# A minibinder for a Nannocystis virulence-associated protein

The target is a virulence-associated protein from Nannocystis, or possibly one domain of it.

Target sequence: MSTIISRDIVAHDLRSALHGKLDPAKLDEACRKICATSTSYSANGSVASFIFYLQFQVNITTSGGKSFNGKAGGASTPGGGALYGDVYTDNLDLLYRATHSFQFTGTPVYFSLVFFDGSSNVLGTFQSGAVSIVSGIGGGTGSWS

Starting binder: DLFDRFHREYLEPREREYDRMFRRFVAALKRGDIEEAKRFQRRFEEEGFKVKKAFEDFARRNQ

Predicted complex (target, then binder):
């Protein structure tokens, strides 16, 4: 049973990171979807940080699950580690098909990726508690395969 | 802008090597090779500080 990080905290941090960068109406809808989504899929992942350049992998571990690979810019502590958590999405096939970009947040308490399509609509999130390996914020591009 | 130029000039040429390092790190984690995973963690830290210094130098040369 994964420790549930409040989606309100994830949404709050997303709003802080993207204020002035994303259309306010889209950001409001993104935050609403993050808080409302209840369907989850067990997942793990990996992160590496070169301070201003980061790489991520997220694996959905259910049968037939796909892997996300992404690269980001941002500002974070250097290092790397494993991530354990869940992917939250209302439509897994759409998440796999349409993911184009993402925003990450890492703190001592949680690690989160928020996945977007090419029009900056939220498709889902990966949320990991427990291990603080990389602390920072940023965004980039990636896809599921 | 300044960071976009740094990314193009410094980071893009190094992305293939960073990708290779990450793939090896992920493989080490998946097989439970703790010592190799720790070696890559140190390499990420070392390379990260080189990137930070390179950006500071780049910024100084451009202002």
């Amino acid at each position: 049973m994964s420790t549930i990080i409040s989606r309100d905290i994830v949404a709050h941090d997303l709003r802080s990171a993207l204020h002035g960068k994303l259309d306010p109406a889209k950001l409001d809808e993104a935050c609403r979807k993050i808080c409302a989504t209840s369907t989850s899929y067990s997942a793990n992942g990996s992160v590496a940080s070169f301070i201003f350049y980061l790489q991520f992998q997220v694996n959905i571990t259910t049968s037939g699950g796909k892997s996300f690979n992404g690269k980001a810019g941002g500002a974070s502590t250097p290092g790397g580690g494993a991530l354990y958590g869940d992917v939250y999405t209302d439509n897994l096939d759409l998440l796999y098909r349409a993911t184009h970009s993402f925003q990450f947040t890492g703190t001592p308490v949680y690690f989160s990726l928020v996945f977007f399509d090419g029009s900056s609509n939220v498709l889902g999130t990966f949320q990991s508690g427990a291990v603080s390996i990389v602390s920072g914020i940023g965004g980039g591009t990636g896809s599921w395969s | 802008d300044l960071f976009d130029r740094f990314h193009r000039e410094y980071l893009e040429p190094r992305e293939r090597e960073y990708d290779r390092m990450f793939r090896r790190f992920v493989a080490a984690l998946k097989r439970g090779d703790i010592e190799e995973a720790k070696r890559f963690q140190r390499r990420f830290e070392e390379e990260g500080f080189k990137v930070k210094k390179a950006f500071e130098d780049f910024a100084r040369r451009n202002q």

None of these binders has been made or assayed, so every structure and binding effect is a prediction.

## The target's loops and glycine-rich strand

The first mutant, G48T in the binder's second helix, is predicted to bind much more weakly than the starting design, which serves as the baseline. Gly48 only grazes target Phe50 and Ile51, and with threonine in its place the binder cannot be positioned reliably. The likely explanation is steric: glycine lets the helix lie close to this target loop, leaving little room for a branched side chain.

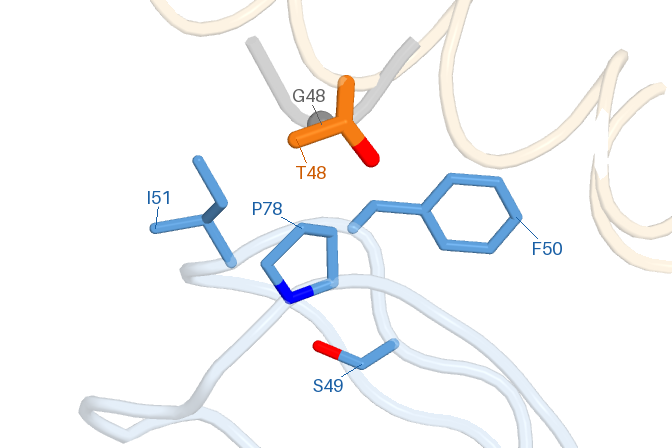
G48T near target Ser49, Phe50, Ile51 and Pro78, with the old residue in gray, the new one in orange and the target's residues in blue. In every panel, a dashed line is a polar contact in that particular model; the text counts only contacts that most of the models share.

E15W, in the first helix, is computed to be unfavorable. Glu15 rests against target Tyr53, whereas the mutant has no well-defined binding mode. An indole could in principle stack on a tyrosine, but here its bulk or the loss of the negative charge appears to outweigh any such benefit.

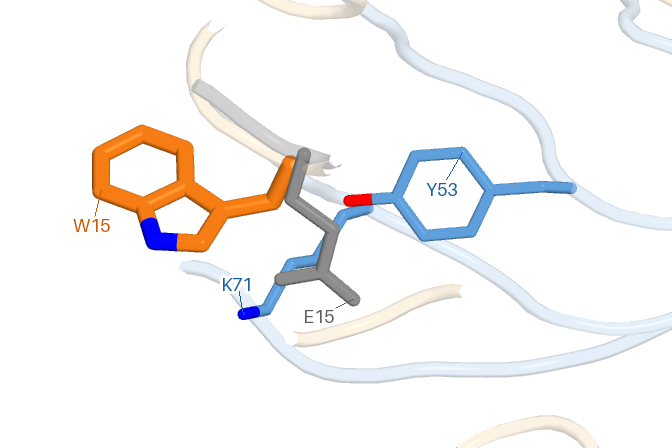
E15W beside target Tyr53 and Lys71.

The calculation is essentially indifferent to F49Q, and the baseline keeps its phenylalanine. From the second helix, that ring lies against target Ile51 and Pro78, while glutamine merely brushes Pro78. Binder Glu45 also loses target Pro78, binder Lys52 loses target Ile51, and a hydrogen bond from binder Asp19 to target Gln55 gives way to one from the backbone of binder Tyr18. The ring's contacts seem either to contribute little or to be offset by this rearrangement.

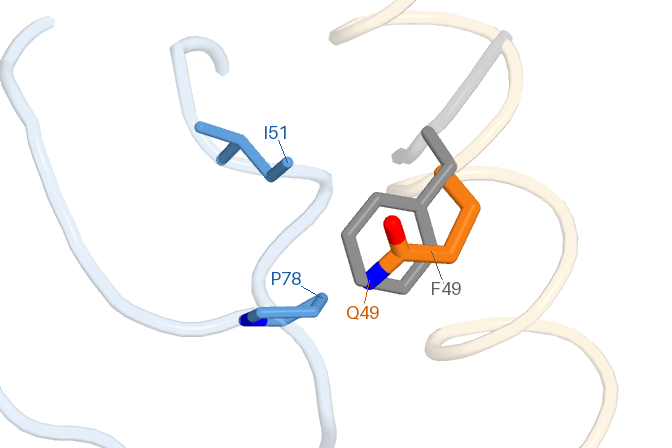
F49Q with target Ile51 and Pro78.

E47D is favored by the calculation and becomes the new baseline. Glutamate and aspartate at this second-helix position both touch target Phe50, so the contacts do not explain the gain. The change preserves the charge and shortens the side chain by one methylene group.

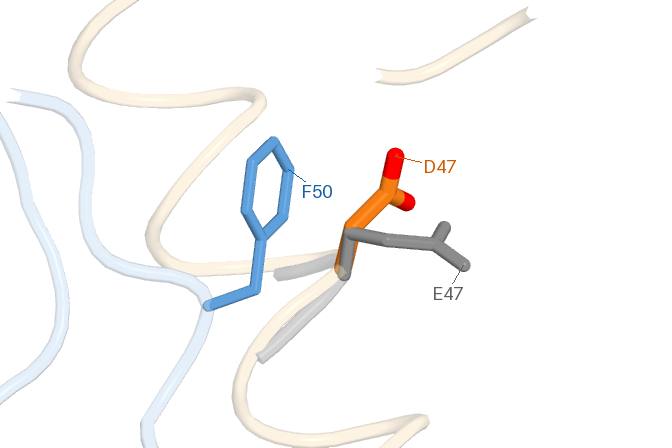
E47D next to target Phe50.

Much weaker binding is predicted for F25L in the first helix. Phe25 covers target Gly80 and Gly81, and the leucine mutant finds no dependable placement. Glycines in a strand leave the flat peptide backbone exposed, a surface that a planar ring probably matches better than a shorter, forked aliphatic group.

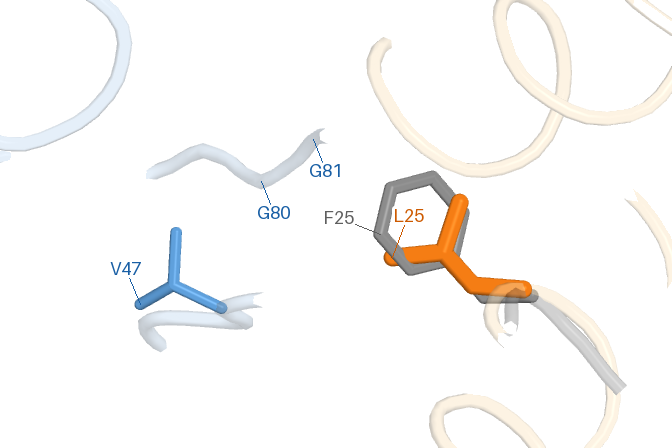
F25L with target Val47, Gly80 and Gly81.

## The binder's outer surface and acidic side chains

I34R, in the second helix, is predicted to bind more tightly and joins E47D in the baseline. Neither isoleucine nor arginine makes a persistent contact with the target, so no direct interaction accounts for the result. Arginine generally suits a solvent-exposed helix better than isoleucine does, which makes an effect on the binder's own fold one possibility.

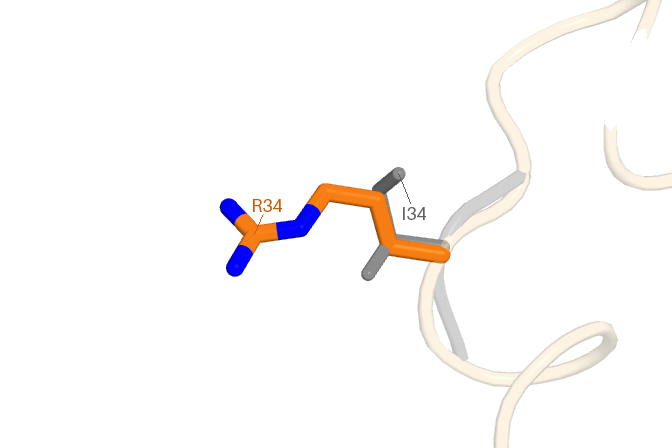
I34R, with no target residue near enough to be drawn.

The calculation strongly disfavors D19V. In the baseline, Asp19 on the first helix hydrogen-bonds to target Tyr53 and Gln55 and forms a salt bridge with target Lys71. Valine can supply neither kind of interaction, and no convincing complex emerges. Its branched β-carbon may also sit poorly in the helix.

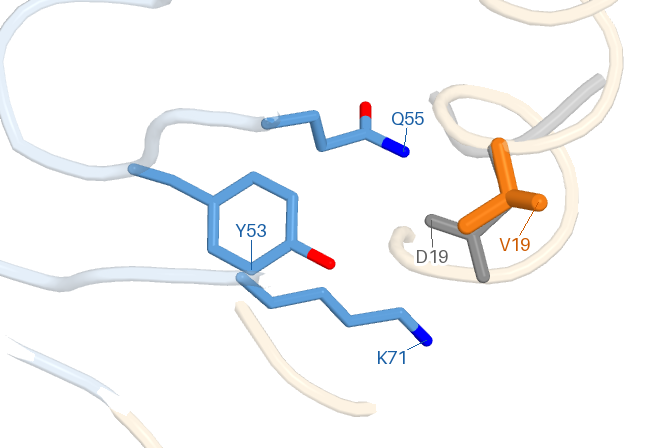
D19V laid onto the earlier design's pose, with target Tyr53, Gln55 and Lys71.

D47L is computed to be highly unfavorable. Asp47 lies against target Phe50, but with leucine the binder's position becomes uncertain. Contact with an aromatic ring does not necessarily mark a hydrophobic pocket. The predicted order of aspartate, then glutamate, then leucine suggests that this site prefers a short, acidic side chain.

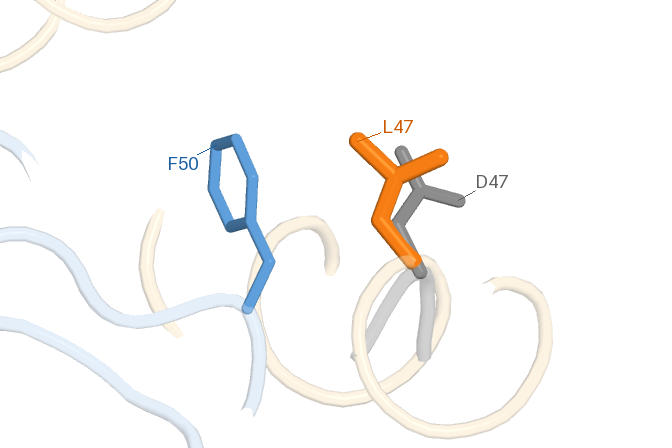
D47L beside target Phe50.

## The rings around target Phe50

The F44M mutant is predicted to bind far more weakly. Phe44 reaches from the second helix across target Ala48, Phe50, Gly79 and Gly80, and methionine retains Ala48 and Phe50 while leaving the glycines. Elsewhere, binder Glu45 loses target Pro78, binder Phe49 loses target Ile51, and binder Val51 shifts from target Phe52 to Ile51. The backbone of binder Tyr18 gains a hydrogen bond to target Gln55. As at binder position 25, hydrophobicity alone seems insufficient where a flat ring covers the target's glycines.

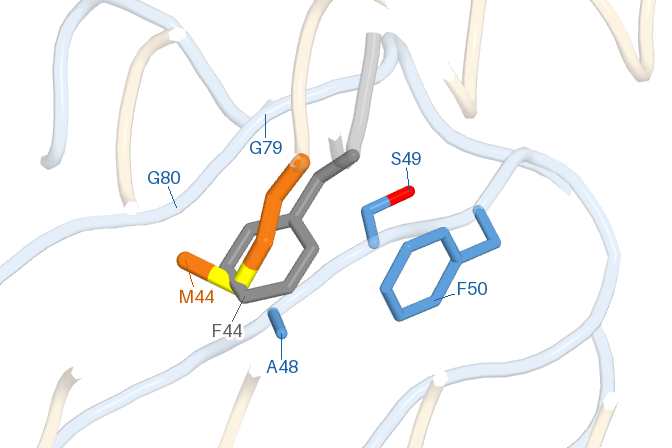
F44M among target Ala48, Ser49, Phe50, Gly79 and Gly80.

Y18D, in the first helix, is heavily disfavored by the calculation. Tyr18 touches both Phe50 and Tyr53 of the target. Aspartate keeps Tyr53 and adds a backbone hydrogen bond to target Gln55, but gives up Phe50. Binder Glu15 also parts from target Tyr53, and binder Val51 from target Phe52. The tyrosine probably helps seat the whole aromatic patch, a role that the added hydrogen bond does not replace.

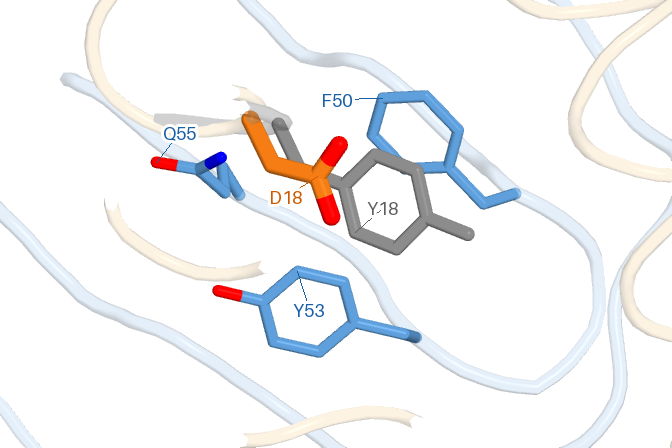
Y18D with target Phe50, Tyr53 and Gln55.

## The sheet face around target Tyr53 and Gln55

D19E is computed to be favorable and is carried into the baseline. Aspartate's hydrogen bonds to target Tyr53 and Gln55 and its salt bridge with target Lys71 are replaced by simple packing of glutamate against Gln55. These contacts offer no clear reason for the gain, although the longer side chain may hold the same charge in a more comfortable position. Taken with D19V, the result suggests that an acidic residue matters more here than any particular hydrogen bond.

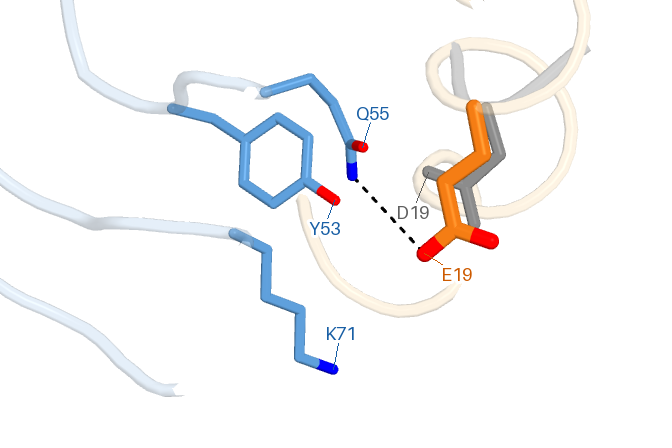
D19E near target Tyr53, Gln55 and Lys71.

Weaker binding is predicted for E15I. In the current baseline, Glu15 both leans on target Tyr53 and forms a salt bridge with target Lys71. Isoleucine preserves the tyrosine contact but cannot pair with the lysine, and binder Phe44 slips off target Gly80. The missing charge is a plausible cause.

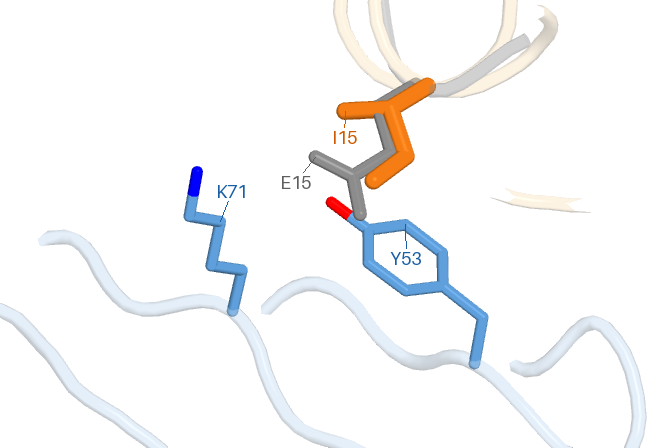
E15I with target Tyr53 and Lys71.

With E15V, the computed effect is strongly unfavorable. Valine also touches target Tyr53 without the salt bridge to Lys71, and binder Phe49 loses target Ile51. Tryptophan, isoleucine and valine all fall short of glutamate, which points to a preference for the acid. Valine's shorter reach might explain why it fares worse than isoleucine, but the contacts do not settle this.

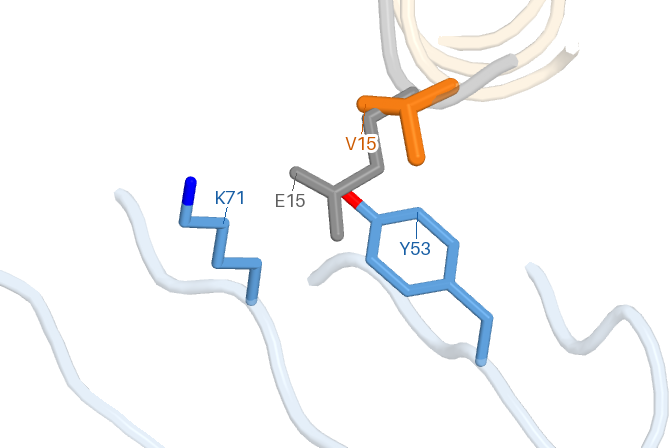
E15V alongside target Tyr53 and Lys71.

F22S is predicted to bind much more weakly than the baseline. Phe22 extends from the first helix over neighboring target strands, meeting Ser46, Val47 and Ala48 on one and Gln55, Phe56 and Gln57 on the other. The serine mutant yields no trustworthy bound structure, presumably because so small a side chain leaves this broad surface uncovered.

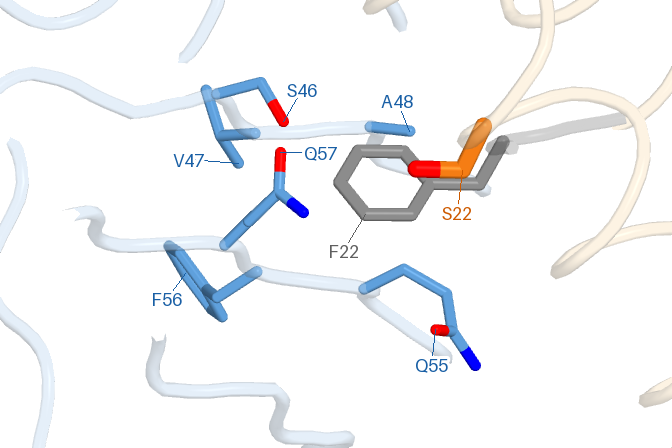
F22S over target Ser46 to Ala48 and Gln55 to Gln57.

The calculation disfavors E19F by a wide margin. Glu19 sits against target Gln55, and with phenylalanine the binding geometry is left unresolved. Like valine at this position, the ring puts a nonpolar group beside the target's polar Gln55 and charged Lys71, which supports the inference that the site suits a carboxylate.

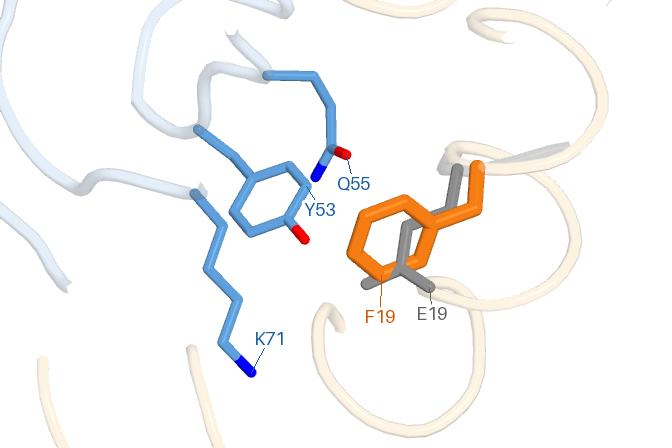
E19F with target Tyr53, Gln55 and Lys71.

F22L is computed to be very unfavorable. Leucine still reaches target Ser46, Val47, Ala48, Gln55 and Phe56, but it misses Gln57, and binder Gln41 no longer nestles against target Gly80. A similar set of neighbors need not mean an equally good fit. Together with F22S, this suggests that the strands call for the breadth and flatness of a ring.

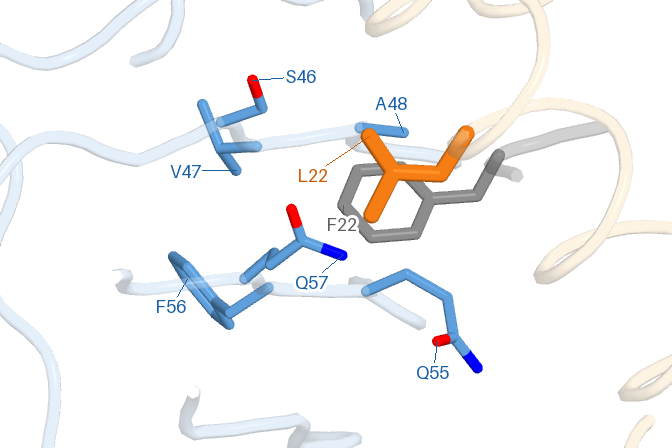
F22L against target Ser46 to Ala48 and Gln55 to Gln57.

## The interface as a whole

The best design carries E47D, I34R and D19E, and is predicted to bind much more tightly than the starting binder.

Final binder: DLFDRFHREYLEPREREYERMFRRFVAALKRGDREEAKRFQRRFEEDGFKVKKAFEDFARRNQ

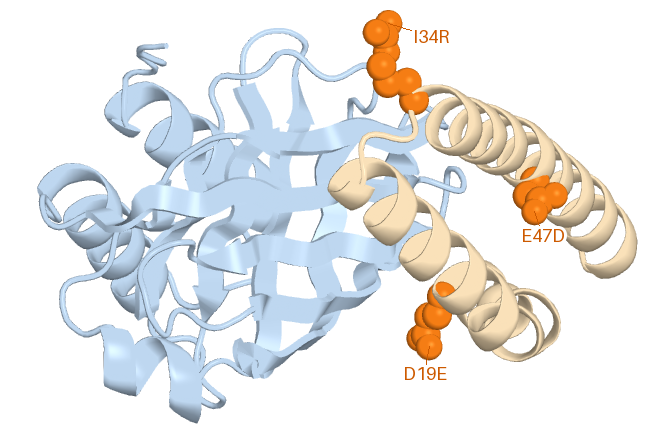
The final complex, with the target in pale blue, the binder in pale orange and the side chains that differ from the start as orange spheres.

The predictions favor a binder whose interface is carried by aromatic rings. Binder Phe22 spans the target strands around Ala48 and Gln55, binder Phe25 and Phe44 cover the target's run from Gly79 to Gly81, and binder Tyr18 links target Phe50 and Tyr53. Every aliphatic or polar replacement tried at these positions is strongly disfavored. Binder Phe49 is more forgiving and tolerates glutamine.

Around these rings, the calculation prefers acidic side chains on the binder: glutamate at 15 and 19, facing the target's Tyr53, Gln55 and Lys71 patch, and aspartate at 47 beside target Phe50. It also favors keeping binder Gly48 where the helix passes the target loop, and prefers arginine to isoleucine at binder position 34, away from the interface. The changes to avoid, by these predictions, are removing the central rings, exchanging the acids for hydrophobic residues and crowding position 48.